Side-chain swaps in a minibinder against the ZZEF1 DOC domain

The target is the DOC domain of human zinc finger ZZ-type and EF-hand domain-containing protein 1 (ZZEF1).

Target sequence: LVQKEKESPGDLTRSPEMDKLKSVAKCYAYIETSSNSADIDKMTNGETSSYWQSDGSACSHWIRLKMKPDVVLRHLSIAVAATDQSYMPQQVTVAVGRNASDLQEVRDVHIPSNVTGYVTLLENANVSQLYVQINIKRCLSDGCDTRIHGLRAVGFQRVKKSGVSVSDASAIWYWSLLTS

Starting binder, 63 residues: QTLRAYLSRLVNRLLEDDDPTIRFYDVDITITDPNGNRFAFSIATERNDDGRFDILSATYRKL

Backbone model:
């Protein structure tokens, strides 16, 4: 006999699947950056008052996540500050791939100059690739250096069921779709 | 009826009693018809807000 949970408001009307779904607390194994890798923790520590700042040798920059195995990345966002002026990211893309030398851009985001806080780069995504790279292509007023005040990545573990065999009489009706 | 709808019904029946906290399920399943035709499917699914699994992708190979 299953023990009944204590009643709470809205139990009968809630979507229990949303309450039971679990994300992976840290869905990536490590982060690399185009420069200043010693400062990565300043954008991953959960405090938007600190930031990772690029060095100024290039006018485009990147942040690369090496994802944990068997993870689907659903959400990716970066925090920006409108008071950063020329350090503020303006054009940002997301690229994904099986290896770091073969990435394909899948998202292009323009960030309005008056935004402070998290900007969504991926939402409701189904990214299963091992590498996910955020490219900062342009900063406000053609600034060369950039600042990122936060990084959020939310992913879920993929579960596999294999070795299943079924015999199904109705399957005969669908095979023409596979062989044409 | 479509092959996608058929696979969706089969997968949701297969996963009906499984752990309700799982969001992403991949299923490798071999389906045999009465004539002995066999197909191996690799099916990727995601649980939707209704608690049923939607097929994200499927690949197949005739055995």

The site follows the target's largely extended stretch from F156 to D168 into the helix bearing Y174 and W175, and includes V72, R74 and residues around K20. Every structure and binding effect described here is inferred by computation, not observed in an experiment. Each variant is built from and compared with the working design, the best so far, which changes only when swaps are kept.

What happens with L14F+Y25V, in the binder's helix and first strand?

Result: The pair is expected to hurt, though with some doubt, and is dropped. Binder F14 meets target K161 and V164 as leucine did. The shorter V25 keeps target K161 but loses V159, which may cost some hydrophobic contact.

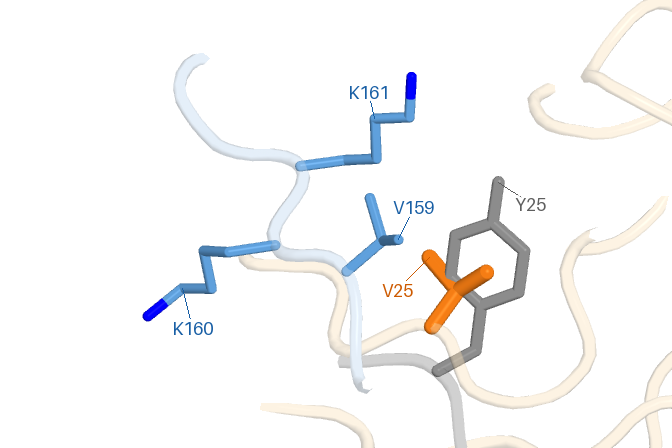
Y25V beside target V159, K160 and K161, with the old side chain gray, the new one orange and target residues blue. These views use one predicted model apiece and draw its polar contacts as dashes; the text follows the consensus of the predictions, so the two can differ.

How does D28I+E46W, replacing acids in the binder's first and second strands, fare?

Result: Predicted binding is about the same, and neither swap is kept. Salt bridges to target K160 and R74 disappear. Binder W46 instead lies against target E7, R74 and F156 and hydrogen bonds to E7, perhaps offsetting the loss.

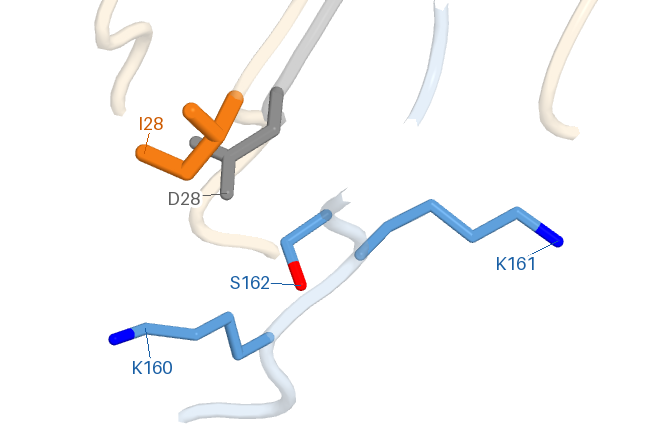
D28I beside target K160, K161 and S162.

What does G51K do in the binder's third strand?

Result: It is expected to make little difference and is set aside. Glycine had no lasting target contact. Lysine sits near the similarly charged target K20, apparently at little cost.

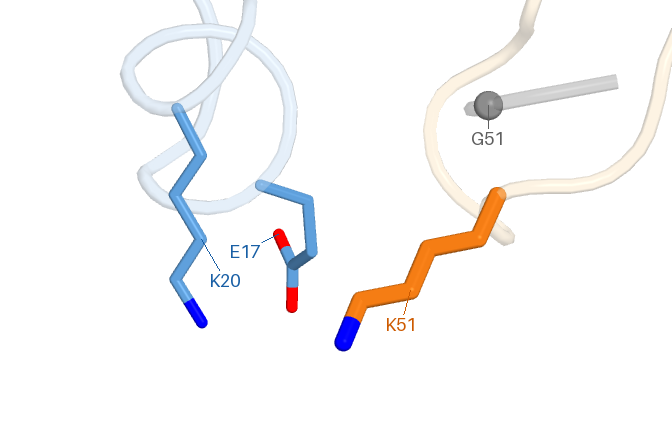
G51K near target E17 and K20.

What follows from I29F, adding a ring to the binder's first strand?

Result: Little change is predicted, so isoleucine stays. Phenylalanine keeps target V164 but loses V166. Binder L10 now reaches that valine, possibly compensating.

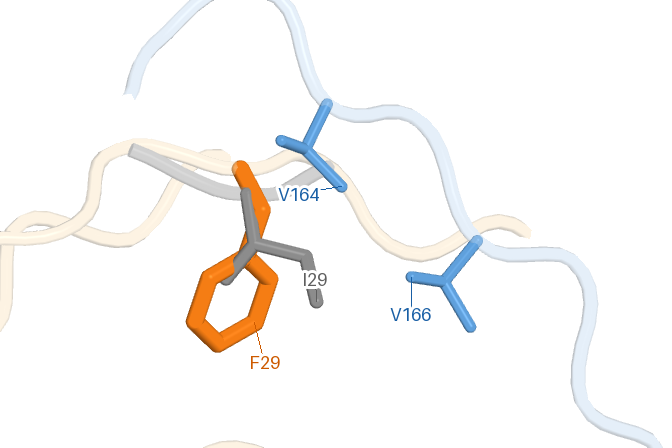
I29F with target V164 and V166.

How do the binder loop swaps T21S+P34A affect binding?

Result: They are predicted to weaken binding and are dropped. Binder S21 gains a backbone hydrogen bond to target K22, which threonine only grazed, and A34 retains target A169. Elsewhere, binder D26 loses its salt bridge to target R158, a possible cause.

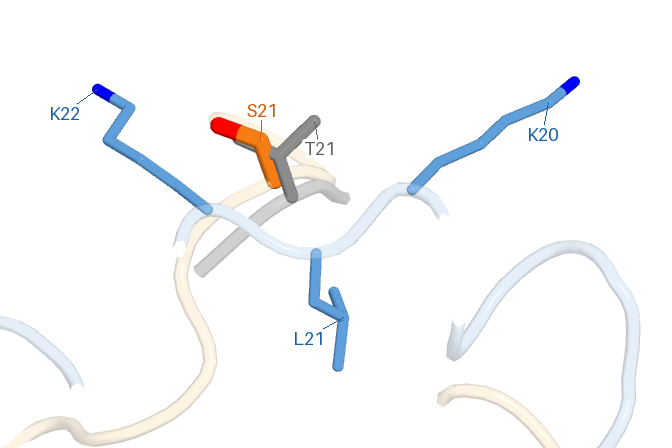
T21S beside target K20, L21 and K22.

What if Y6F removes a hydroxyl from the binder's helix?

Result: The expected effect is neutral, and the swap is not kept. The ring gives up target A171 and D168, including the hydrogen bond to D168, but holds Y174 and gains W175. Aromatic contact may replace the polar one.

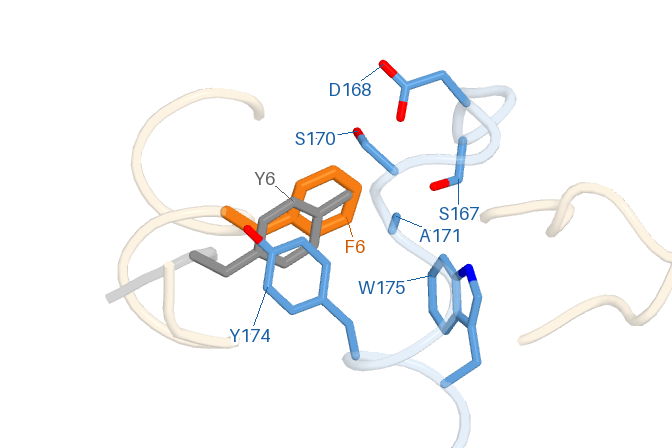
Y6F among target D168, A171, Y174 and W175.

What comes of R23P+F24Y+D49E, around the start of the binder's first strand and in a later loop?

Result: The trio is expected to hurt and is discarded. Binder R23 had rested against target L21 and F156, and binder F24 against target V72, F156 and R158, while binder D49 made only glancing contact. The variant cannot be placed reliably, so new contacts offer no explanation.

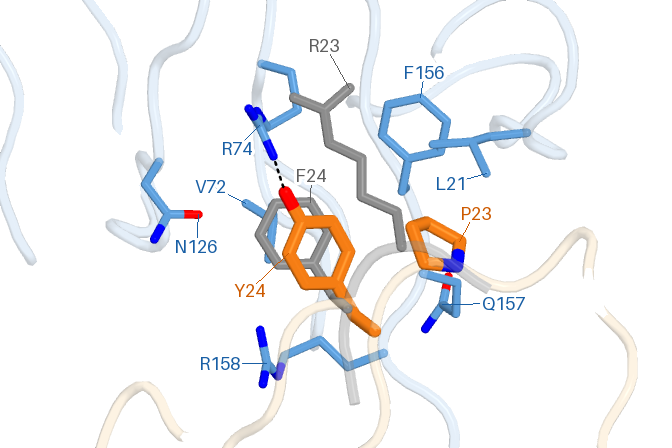
R23P+F24Y with target L21, V72, R74, F156 and R158.

How does L14T, a smaller and more polar residue in the binder's helix, fare?

Result: It is predicted to strengthen binding greatly and enters the working design. Threonine touches target K161 and V164 just as leucine did, so the contacts do not explain the gain. A compact polar group may suit the spot beside a charged lysine better.

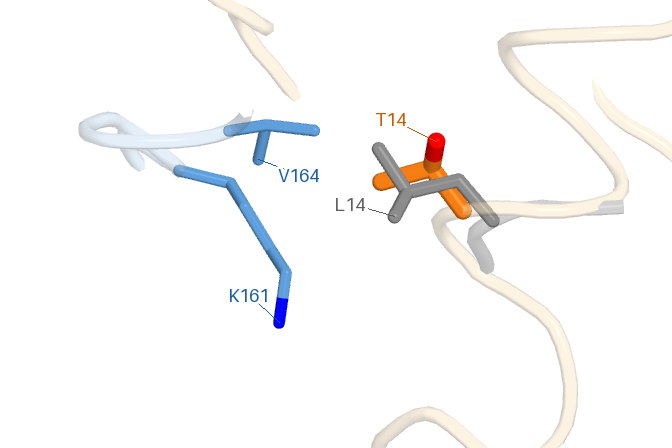
L14T beside target K161 and V164.

What about Y6F+I31V+N35D, in the binder's helix, first strand and following loop?

Result: Together they are expected to help slightly, and all are kept. Binder F6 loses the hydrogen bond to target D168 but stays against D168, A171 and Y174. Binder V31 retains target W175, which binder N37 now also meets, and binder D35 still only brushes target I172. No single swap can take the credit.

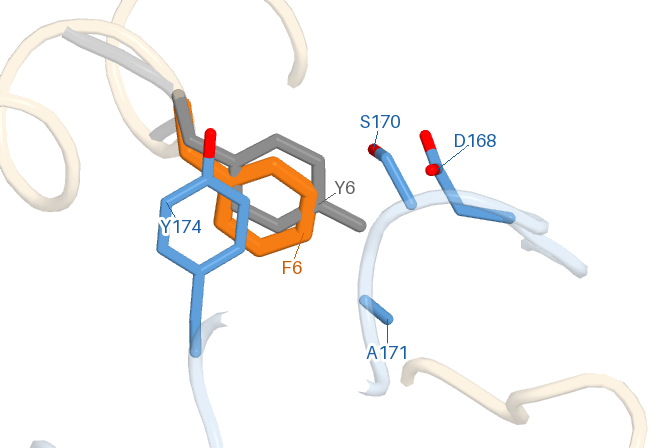
Y6F with target D168, A171 and Y174.

What does P20V+T32N do, in a binder loop and the first strand?

Result: The pair is predicted to weaken binding sharply and is dropped. Binder V20 remains peripheral, while N32 keeps its backbone pairing and adds hydrogen bonds to target S165 and V166. However, binder T21 loses its backbone bond to target K22, and binder D33 no longer rests against target W175. These losses may outweigh the additions.

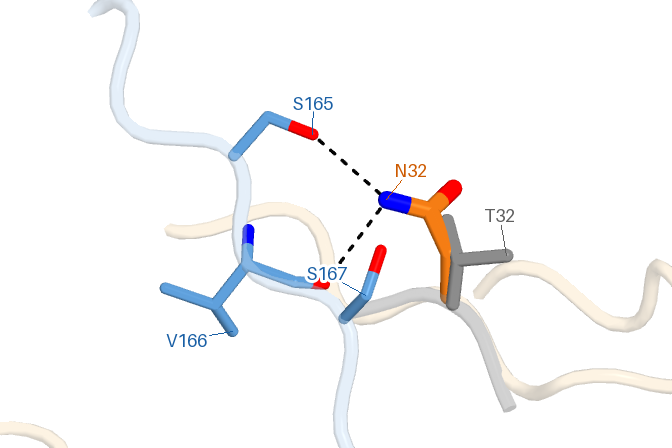
T32N beside target S165, V166 and S167.

What happens when I22A+V31A trims side chains in a binder loop and the first strand?

Result: This is expected to hurt badly, and neither swap stays. Binder A22 scarcely reaches target V159, and binder A31 loses target W175. Alanine is probably too short to cover these hydrophobic surfaces, though the two effects cannot be separated.

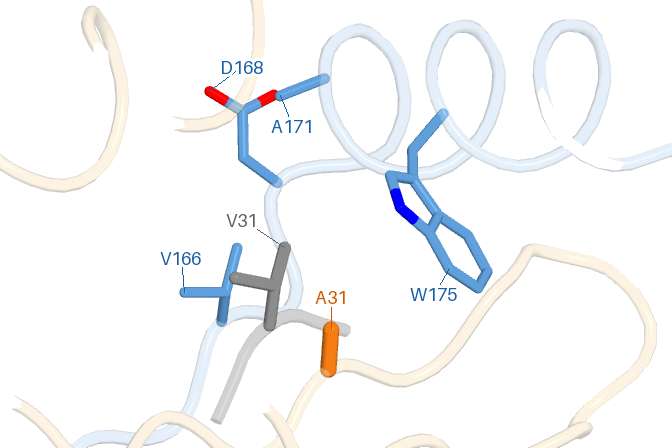
V31A with target V166, A171 and W175.

How does F6V+T32L, in the binder's helix and first strand, compare?

Result: Predicted binding holds about level, so the working design stands. Binder V6 trades target D168, A171 and Y174 for W175. Binder L32 touches target V164, and its backbone pairs with target S165 and S167 instead of V166 and D168, suggesting that the strands can align another way.

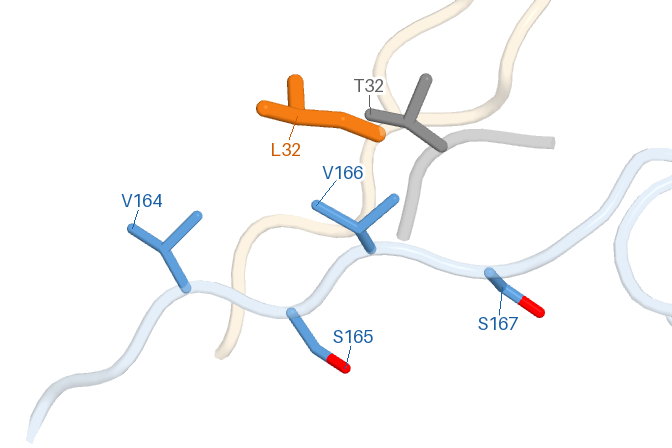
T32L along target V164 to S167.

What if F39Y adds a hydroxyl in the binder's second strand?

Result: It is expected neither to help nor to hurt and is left out. Tyrosine stays against target W175 and hydrogen bonds to it, but loses target L178. Binder D33 loses its own hydrogen bond to that tryptophan, so one partner may simply replace another.

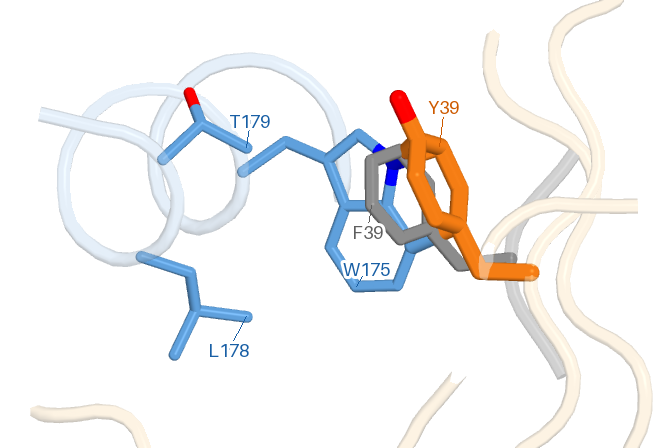
F39Y beside target W175, L178 and T179.

What follows from P34A+L56E, in a binder loop and the third strand?

Result: The pair is predicted to strengthen binding and joins the working design. Binder A34 touches target A169 as proline did. Binder E56 forms a salt bridge with target R158, where leucine had no stable partner. That bridge is a plausible cause, although neither swap is tested alone.

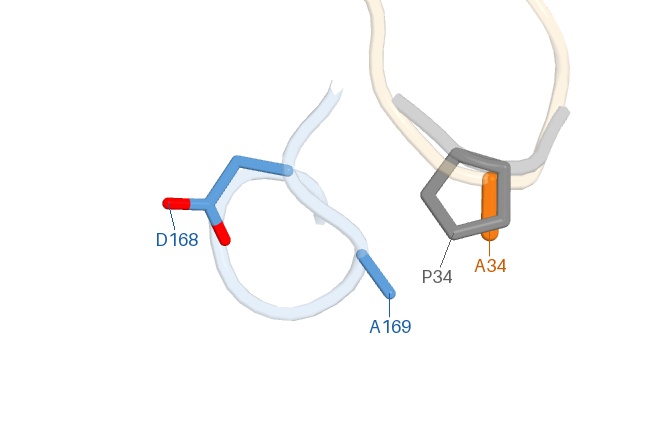
P34A beside target D168 and A169.

How does F6H+Y25M+D28W, in the binder's helix and first strand, fare?

Result: It is expected to hurt greatly and is discarded. The swaps replace rings that lay against target Y174 and V159, and the acid paired with target K160. Losing these could matter, but the modelled placement is too uncertain to say.

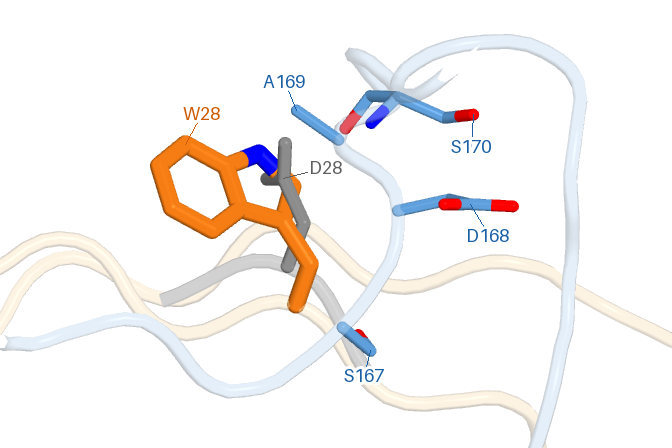
D28W near target S167 to S170, with the old binder laid onto the new pose.

What does V27A+E46K do in the binder's first and second strands?

Result: Binding is predicted to weaken markedly, so both are dropped. Binder position 27 only skims target K161 either way. Binder K46 exchanges the salt bridge with target R74 for one with D11, and sits near target R14 and R74. Repulsion may contribute, since uncharged tryptophan here was tolerated in an earlier pair.

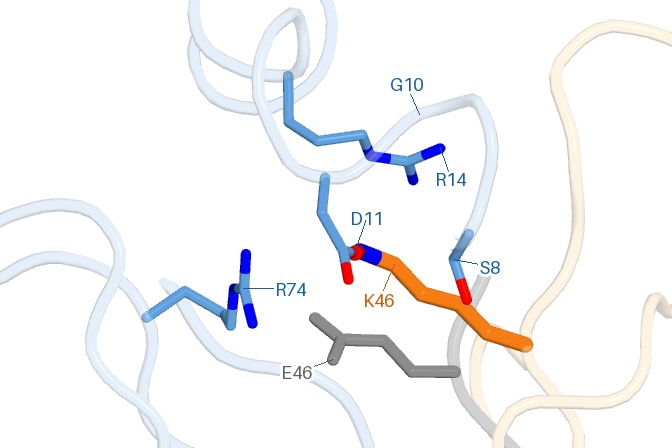
E46K among target D11, R14 and R74.

What about T14L+D49E, restoring the binder's helix leucine and lengthening a loop acid?

Result: The pair is expected to hurt and is not kept. Binder E49 retains target M18 but trades a backbone hydrogen bond to target S15 for a salt bridge with R14. Binder position 14 keeps its neighbours, yet the earlier single swap there suggests that leucine contributes to the decline.

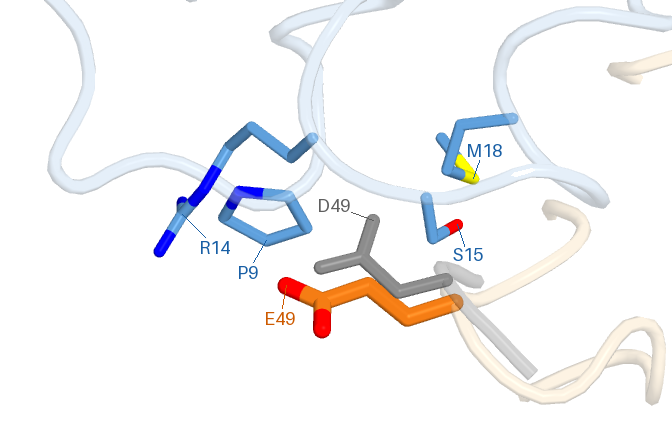
D49E with target R14, S15 and M18.

What happens with F41I+A44D, both in the binder's second strand?

Result: They are predicted to weaken binding severely and are dropped. Binder I41 still touches target W175, and binder D44, like alanine, hardly reaches target R158. Binder T32 loses its backbone bonds to target V166 and D168, hinting at a disturbed sheet.

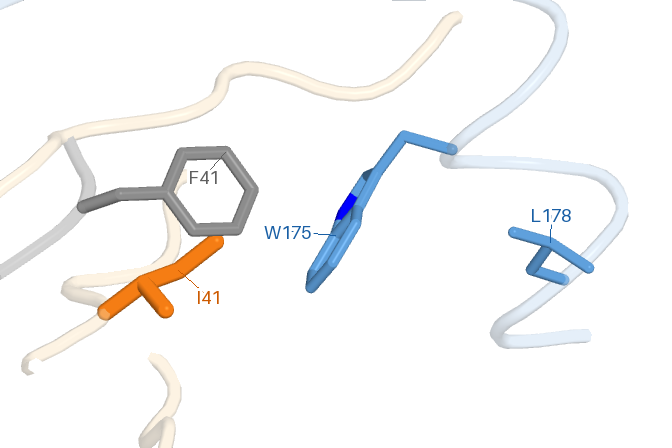
F41I beside target W175 and L178.

How does L10A+D50S+E56L, in the binder's helix, a loop and the third strand, compare?

Result: The trio is expected to hurt and is set aside. Binder A10 nearly loses target V166, and binder L56 cannot form the salt bridge to target R158. Either loss could matter, while binder position 50 stays at the fringe of target E17.

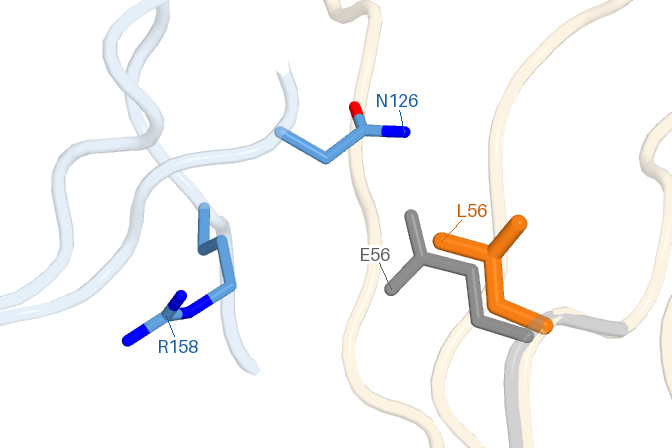
E56L near target N126 and R158.

The best design overall carries Y6F+L14T+I31V+P34A+N35D+L56E and is predicted to bind far more strongly than the start.

Final sequence: QTLRAFLSRLVNRTLEDDDPTIRFYDVDITVTDADGNRFAFSIATERNDDGRFDIESATYRKL

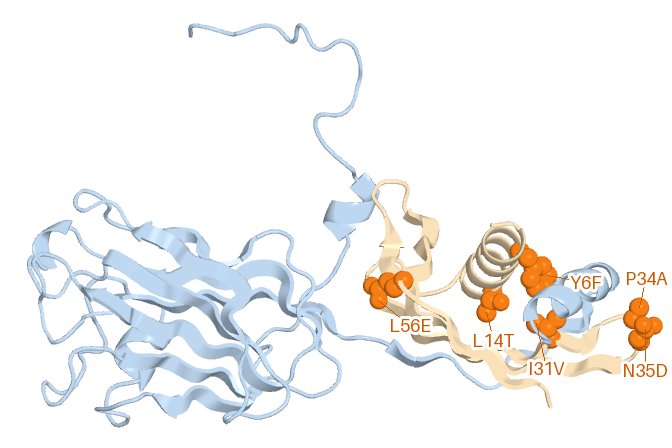
The final complex, with the target pale blue, the binder pale orange and side chains that differ from the start as orange spheres.

The predictions favor a binder whose first strand, through F24, D26, D28, T30 and T32, pairs with the target backbone from V159 to D168. Hydrophobic side chains flank this pairing: binder I22 and Y25 at target V159, binder F24 at target F156, binder L10 at target V166, and binder F6, F39 and F41 around target Y174 and W175. At binder position 14, threonine is strongly favored over leucine, the only gain traced to a single swap.

They also favor acids facing the target's basic residues: binder D26 and E56 at target R158, and binder D18, D28 and E46 at target K161, K160 and R74 respectively, though the last two acids could be replaced together at little predicted cost. Judging from combined swaps, they argue against a positive charge at binder position 46, alanine at positions 10, 22 and 31, and changes that break the backbone pairing without replacing it.